A phenylalanine on a strand of the target sits at the centre of this site, with several side chains of a 63-residue minibinder gathered around it. The target is a ParB/Sulfiredoxin domain-containing protein from Pseudomonadota, possibly a single domain of it.

Target sequence: MLCALPVHFVRSDAILPNECHYPEHAASLAETLRREQLWRIPIVLECNSLAVMDGHHRLQAALQLKLAYVPCLLLGYGDVEVIATREGYLVTPQEIVRRARAQDLYPPKTTRHRFPSALPTCNVSVCLL

Starting binder: MTQEEIRRAFEELMAQLGLNPDNMSLSDMIRIARAMVEEYGEEFPEARDILEELLRLQAREAQ

Here is the predicted structure of the unmutated complex.
Amino acid sequence: MLCALPVHFVRSDAILPNECHYPEHAASLAETLRREQLWRIPIVLECNSLAVMDGHHRLQAALQLKLAYVPCLLLGYGDVEVIATREGYLVTPQEIVRRARAQDLYPPKTTRHRFPSALPTCNVSVCLL
Amino acid sequence: MTQEEIRRAFEELMAQLGLNPDNMSLSDMIRIARAMVEEYGEEFPEARDILEELLRLQAREAQ
Repeated sequence: MLCALPVHFVRSDAILPNECHYPEHAASLAETLRREQLWRIPIVLECNSLAVMDGHHRLQAALQLKLAYVPCLLLGYGDVEVIATREGYLVTPQEIVRRARAQDLYPPKTTRHRFPSALPTCNVSVCLL
Repeated sequence: MTQEEIRRAFEELMAQLGLNPDNMSLSDMIRIARAMVEEYGEEFPEARDILEELLRLQAREAQ
């Protein structure tokens, strides 16, 4: 169960996006975080590269708020499935990591990850970030 | 306390909240420990002791 995994505080500037985001969604999340002061859902990262599996918009919100750390789960692709949701793009764990490291981003809504269980809530106070 | 012992104590404090700090600098540990004292000081009174040890370590390193 993902809820049994530790939540890691990861440097926001070490996390590697691999998919473009919608700026208006990121701004809305940043405003909610600023108002509520609570980070509810950890970002999910590939454990070696720190490539984002889930949470591209939350990452951008953290950067907009200038948070030093982001609460994250660290996973390998062994138990995570990923598919292309946009025609014409190669979506594999290897290609995602390559793009993250090269900063060669997919367009928005290109990848979809399926996790072995629902993502847990962590409810971390933003003052700790 | 040694630097290693202080870091371990901070990590154990964060672990009580289900959190795992990773490669935090001393200045970040101090900032977070202060925040923990303010937010969780009644529930985790050891956070104040840990903050004091972190500040002592910072003072030693500034010499």

Every complex here is modelled, and every outcome is a prediction from those models rather than a measurement.

That phenylalanine is target F9, contacted by binder M14, L19, M24 and I32. Binder N20 pairs its backbone with the same target strand. On the binder's second helix, D28 forms a salt bridge with target R11 and a hydrogen bond with target Y69, while A35 rests against target C127. Each candidate carries mutations to the template, meaning the best binder so far.

## N20E/R31D

N20, on the binder's strand, makes backbone hydrogen bonds with target V7 and F9 and also hydrogen-bonds to target H8. R31, on the second helix, grazes target A68, Y69 and C127 through L129. What is the predicted binding outcome of N20E/R31D?

A reduction, so the template stays. The candidate cannot be placed reliably on the target. The added negative charge may be unwelcome, but either mutation could be responsible.

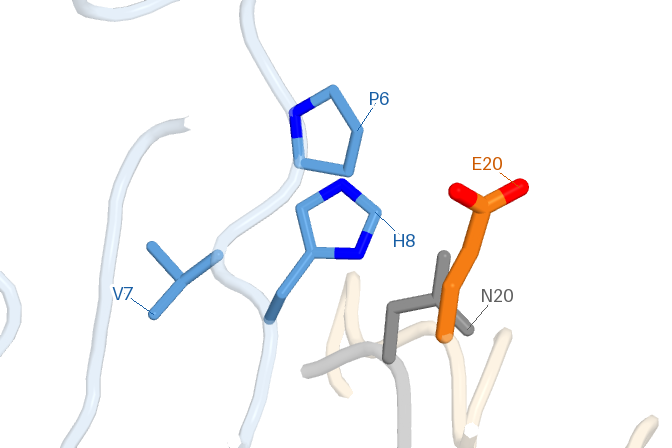
N20E beside target P6, V7 and H8, with the old side chain in gray, the new one in orange and target residues in blue. These views use one predicted model apiece and draw its polar contacts as dashes; some don't hold up in repeat predictions, and the text doesn't count them.

## G18V/M36A

Binder G18, in the loop before the strand, brushes target V7, and M36, on the second helix, brushes target L128. After G18V/M36A, does predicted binding go down?

Yes, it goes down, and no dependable arrangement emerges. The loop may need glycine's flexibility, or the helix may miss methionine's bulk.

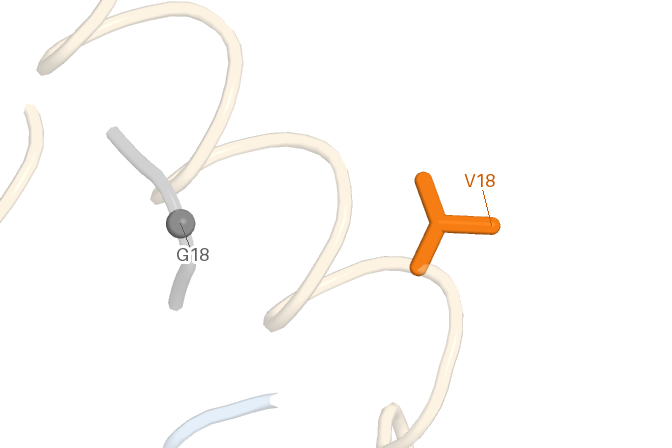
G18V, laid onto the template's pose, with no target residue near enough to draw.

## I32V

Binder I32, on the second helix, lies against target F9 and L128. How does I32V change the modelled affinity?

It probably leaves it unchanged, and the template keeps isoleucine. Valine, one carbon smaller, still meets target L128 but no longer reaches F9, which suggests that this particular contact is dispensable.

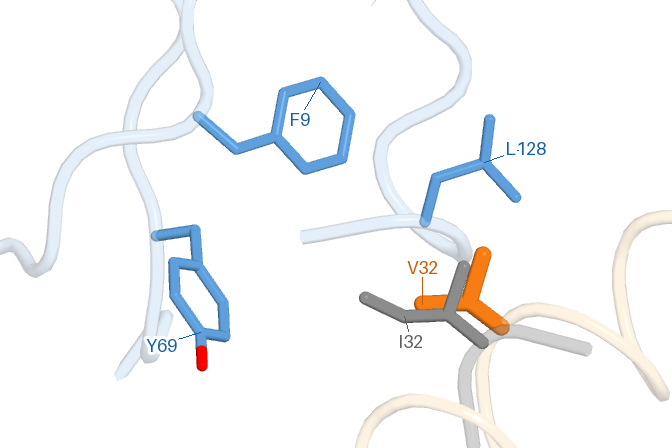
I32V with target F9, Y69 and L128.

## L19M/R31L

Binder L19 sits on the strand against target V7 and F9, while binder R31 skims the edge of the site. Does L19M/R31L represent an improvement in predicted binding?

No, a regression, and the binder's placement becomes uncertain. Methionine is more flexible than leucine, and leucine lacks arginine's charge. Either difference might matter.

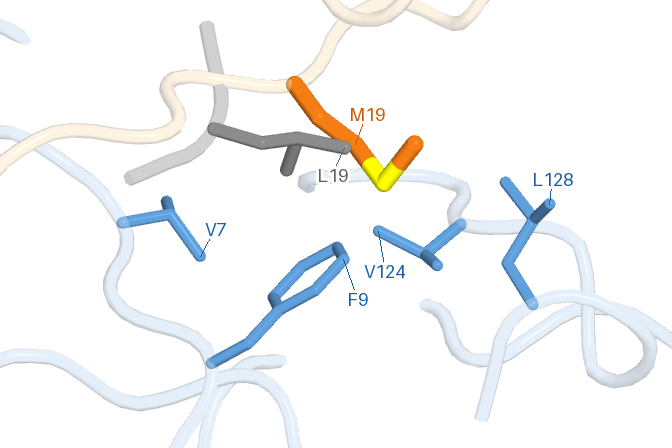
L19M among target V7, F9, V124 and L128.

## M24L/I32W

Binder M24 reaches from a loop to target F9 and Y69, and binder I32 touches target F9 and L128. Is M24L/I32W expected to lose or gain affinity relative to the template?

It is expected to lose affinity, and the model settles on no trustworthy complex. Tryptophan may crowd a space that accepts isoleucine or valine, though the leucine could also contribute.

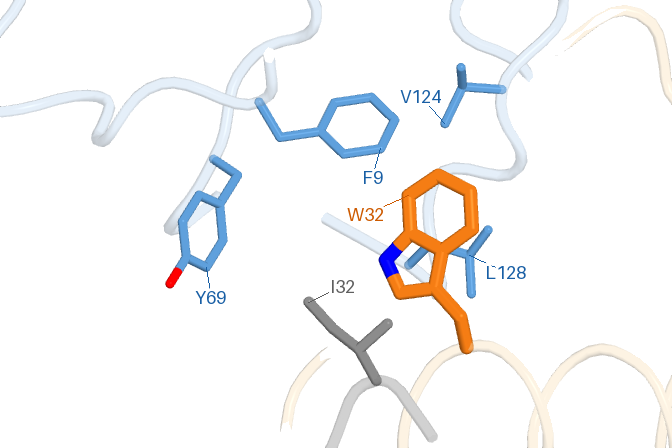
I32W with target F9, Y69, V124 and L128.

## L19F/R31K

This candidate puts an aromatic ring at binder L19, which contacts target V7 and F9, and a lysine at the lightly engaged binder R31. Is predicted binding lost with L19F/R31K?

Yes, predicted binding declines, leaving no reliable contacts to inspect. Perhaps the ring is too bulky, or perhaps lysine's positive charge cannot stand in for the whole of arginine.

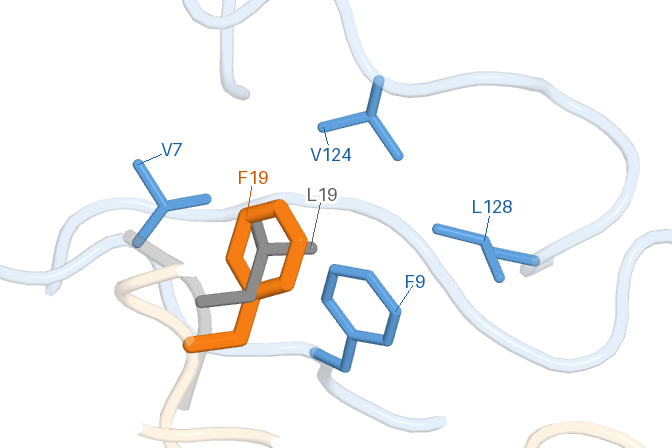
L19F among target V7, F9, V124 and L128.

## V37A

Binder V37 lies on the second helix and makes no lasting contact with the target. What does V37A do to computed binding?

It brings no meaningful shift, and valine stays. Alanine does not engage the target either, so the lost bulk seems to matter little.

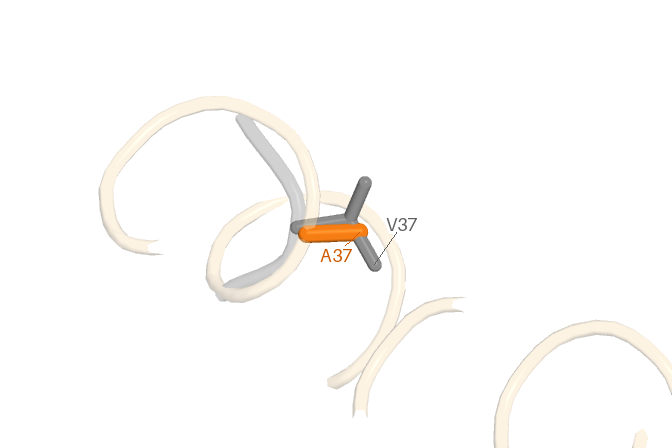
V37A, with no target residue close enough to show.

## Y40N

Binder Y40, further along that helix, only grazes target S125 and L128. Once Y40N is made, does predicted binding fall?

No, it stays about level. The candidate's position on the target is uncertain, however, so this is weak evidence that the ring is expendable. The template keeps tyrosine.

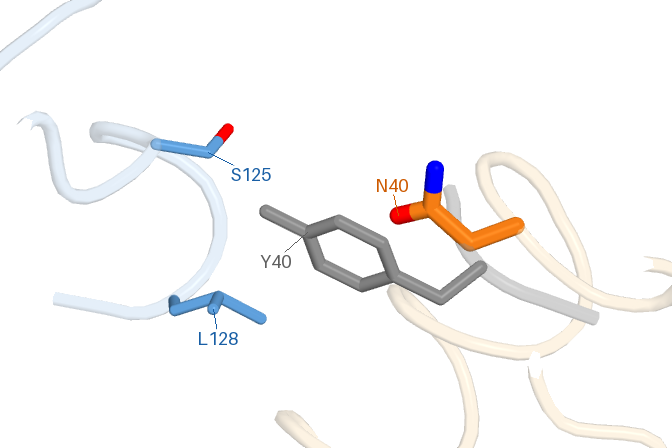
Y40N near target S125 and L128.

## R31L

Now binder R31, with its faint contacts to target A68, Y69 and C127 through L129, changes alone. How does R31L affect predicted affinity?

It probably lowers it, and no convincing complex forms in the model. This loss belongs to position 31, so L19M need not be to blame for the earlier L19M/R31L result. Arginine's long reach and hydrogen-bonding tip may suit the end of the target chain.

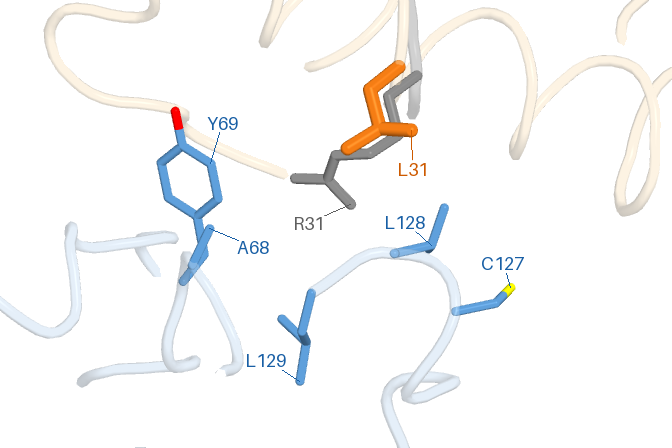
R31L with target A68, Y69, C127, L128 and L129.

## E42R

Binder E42, on the second helix, has no persistent contact with the target. Is E42R an improvement in modelled binding?

Yes, an improvement, and this candidate becomes the template. Arginine makes no persistent contact either, so the interface does not explain the gain. Reversing the charge might ease repulsion in a glutamate-rich stretch of the binder.

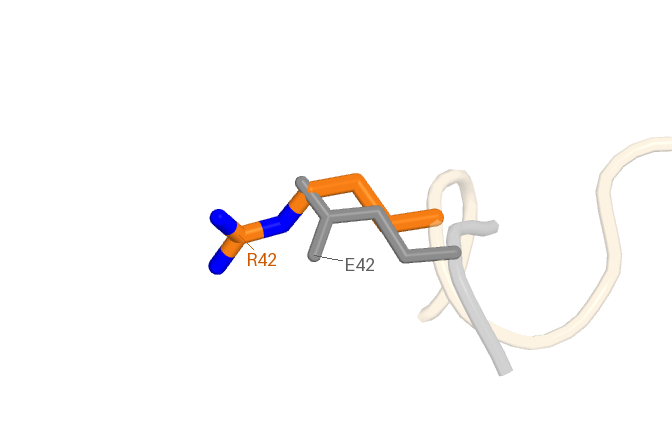
E42R, with no target residue within drawing distance.

## M14N

Binder M14 extends from the first helix to lie against target F9. Does M14N lose or gain predicted affinity relative to the new template?

It loses a great deal, and the binder can no longer be positioned with confidence. Short, polar asparagine is probably a poor replacement for the hydrophobic cover that methionine gives the ring.

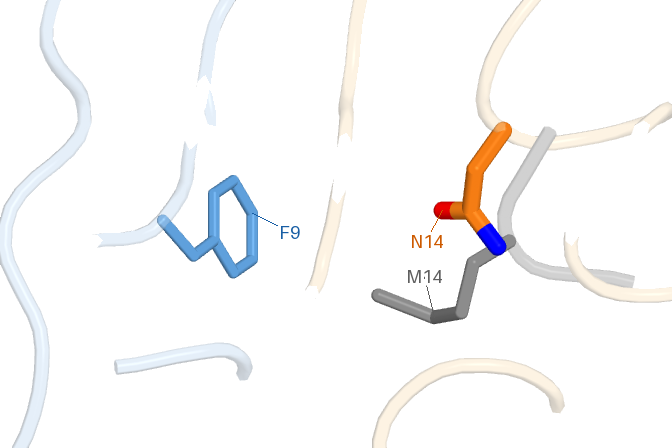
M14N beside target F9.

## N20V

Binder N20 pairs with the backbone of target V7 and F9, and both touches and hydrogen-bonds to target H8. Does N20V cost any predicted binding?

No, predicted binding is gained, and N20V joins the template. Valine gives up the hydrogen bond to H8 but keeps the pairing and nestles against target P6 and H8. Binder G18 gains a backbone hydrogen bond with target V7, while binder D22 gains one with target F9 and settles against H8. Valine branches at its beta carbon and favors strands, which plausibly helps the pairing extend.

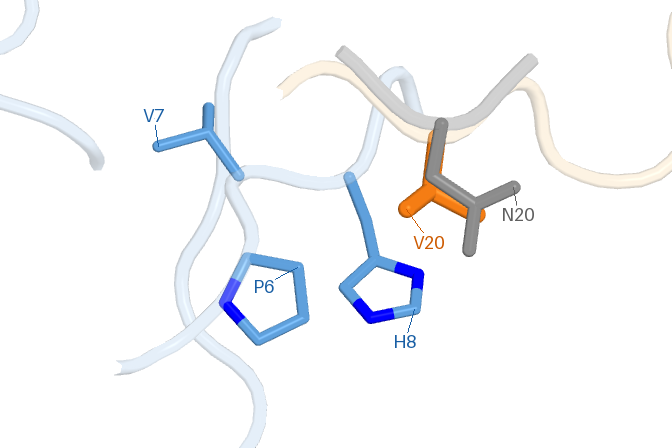
N20V with target P6, V7 and H8.

## D22M/A35L

Binder D22 hydrogen-bonds to target H8 and the backbone of F9, and binder A35 meets target C127. What binding outcome is predicted for D22M/A35L?

No meaningful shift, so neither mutation is kept. Methionine retains the backbone bond and touches target H8, V10 and L74, though the hydrogen bond to H8 goes. Leucine spans target C127 and L128. Elsewhere, binder R31 gains a hydrogen bond to the backbone of target C127, and binder D28 loses its salt bridge with target R11. The gains and losses may cancel.

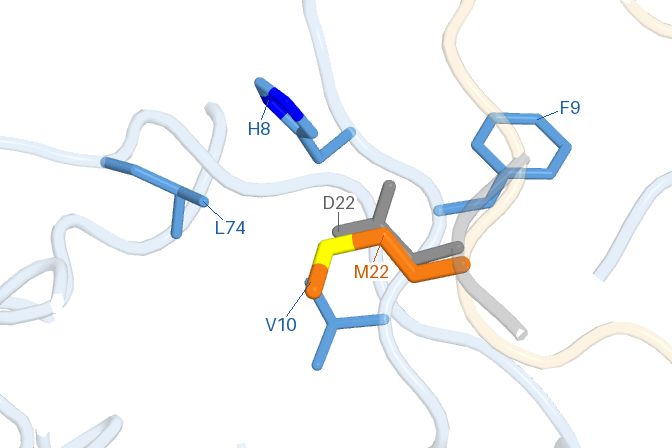
D22M with target H8, F9, V10 and L74.

## M24I/A35Q

Binder M24 lies against target F9 and Y69, and binder A35 against target C127. After M24I/A35Q, does computed binding drop?

Yes, it drops sharply. Both new side chains touch the same target residues as before, so the contacts offer no explanation. Isoleucine might strain the loop, or polar glutamine might sit poorly against the cysteine.

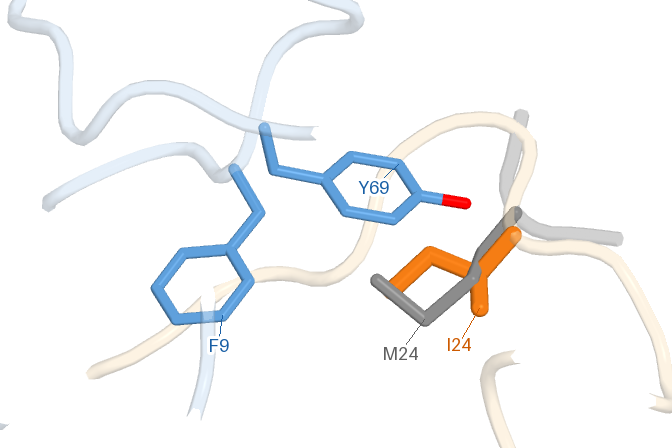
M24I beside target F9 and Y69.

## G18Y/E39L

In this template, binder G18 has its backbone hydrogen bond with target V7, and E39, on the second helix, leans on target C127. How does G18Y/E39L change the expected affinity?

It probably lowers it greatly, and the modelled placement is unreliable. Both candidates that replace G18 fare worse, hinting that the loop needs a shape only glycine adopts easily, but each carries a second mutation.

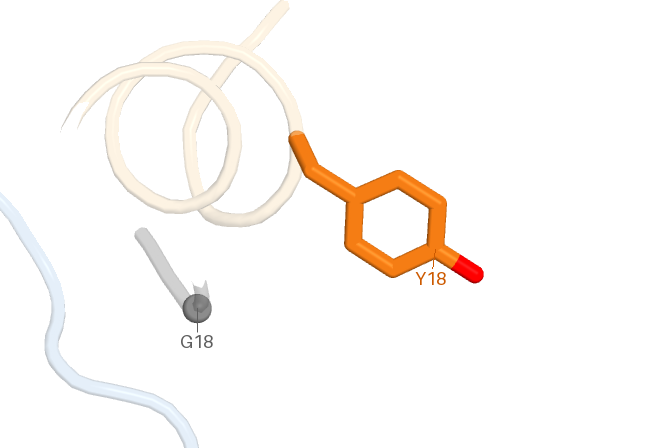
G18Y, overlaid on the template's pose, with no target residue near enough to appear.

## M1P/L19I

M1, at the binder's tip, has no regular target contact, while binder L19 touches target V7 and F9. Does M1P/L19I improve predicted binding?

Yes, it does, and both mutations enter the template. Proline stays out of the interface, isoleucine rests on target F9 without the V7 contact, and binder R31 gains a hydrogen bond to the backbone of target L129. Another beta-branched residue may steady the strand, although its effect cannot be separated from the proline's.

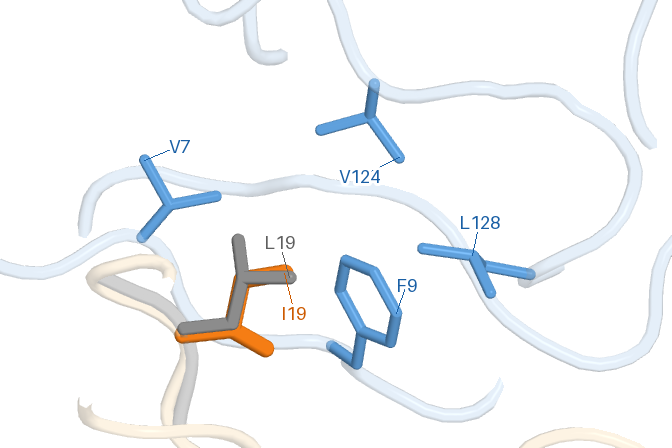
L19I among target V7, F9, V124 and L128.

## V20L

Binder V20 contacts target P6 and H8 and pairs with the backbone of V7 and F9. Relative to the template, does V20L gain or lose modelled affinity?

It loses heavily, so valine stays. Leucine makes the same contacts, which leaves the loss unexplained by them. It is longer and branches further from the backbone, so compact shape and strand preference may count for more here than hydrophobicity alone.

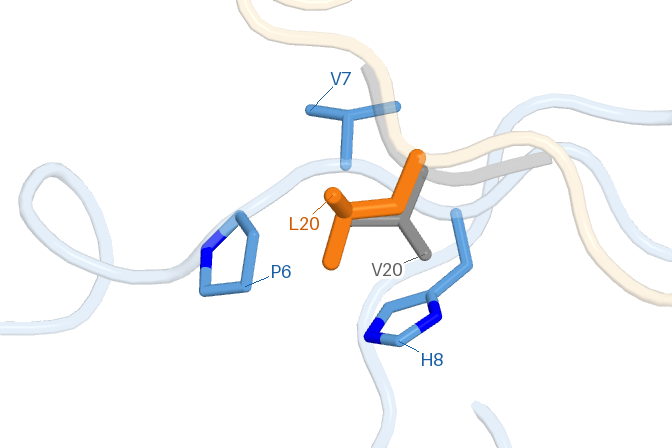
V20L with target P6, V7 and H8.

## I6A/P21T

Binder I6, on the first helix, makes no sustained target contact, and P21, on the binder's strand, just brushes target F9. Is computed binding lost with I6A/P21T?

No, it is gained, and both mutations are carried forward. Alanine remains outside the interface, while threonine now sits against target F9. Binder D22 loses its contacts with target H8 and its backbone bond with F9. Threonine may suit a strand better than proline does, but I6A could share the credit.

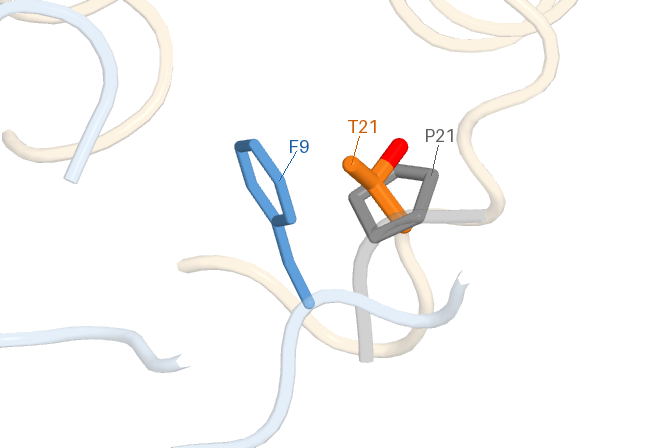
P21T beside target F9.

## What this target wants

The best design is this last template, M1P/I6A/L19I/N20V/P21T/E42R. It is predicted to bind far better than the starting binder, and its interface is modelled with confidence.

Final binder: PTQEEARRAFEELMAQLGIVTDNMSLSDMIRIARAMVEEYGREFPEARDILEELLRLQAREAQ

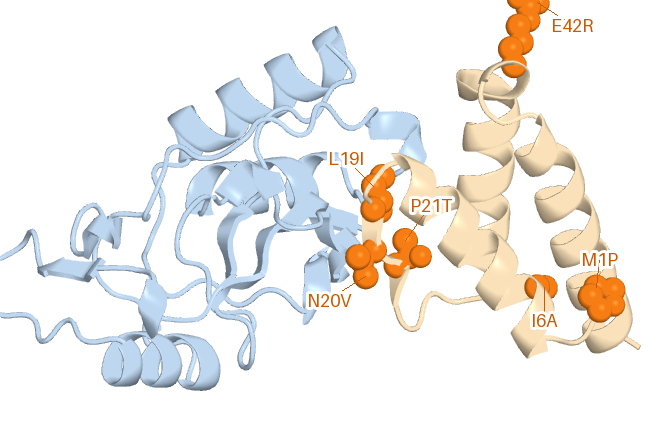
The whole final complex, with the target in pale blue, the binder in pale orange and side chains that differ from the start as orange spheres.

The predictions favor a binder that pairs a strand with target V7 and F9 and surrounds the F9 ring with largely nonpolar side chains, here binder M14, I19, T21 and M24. They favor beta-branched residues at binder positions 19 to 21, although only the valine at 20 is tested alone.

Along the binder's second helix, the favored design keeps an acidic D28 for target R11 and Y69, a position never varied, and R31 for the backbone of target L129. Hydrophobic binder residues I32 and M36 cover target L128, with valine tolerated at 32, while binder A35 and E39 meet target C127. Away from the interface, arginine is preferred to glutamate at binder position 42.

The clearest things to avoid in the binder, by these predictions, are asparagine at 14, leucine at 20 and leucine at 31. Paired mutations also counsel caution about replacing G18 or M24, or putting an aromatic ring at 19 or 32. Extra contacts alone bring no assured gain, and the models appear to favor a compact, well-paired strand beside a well-covered target F9.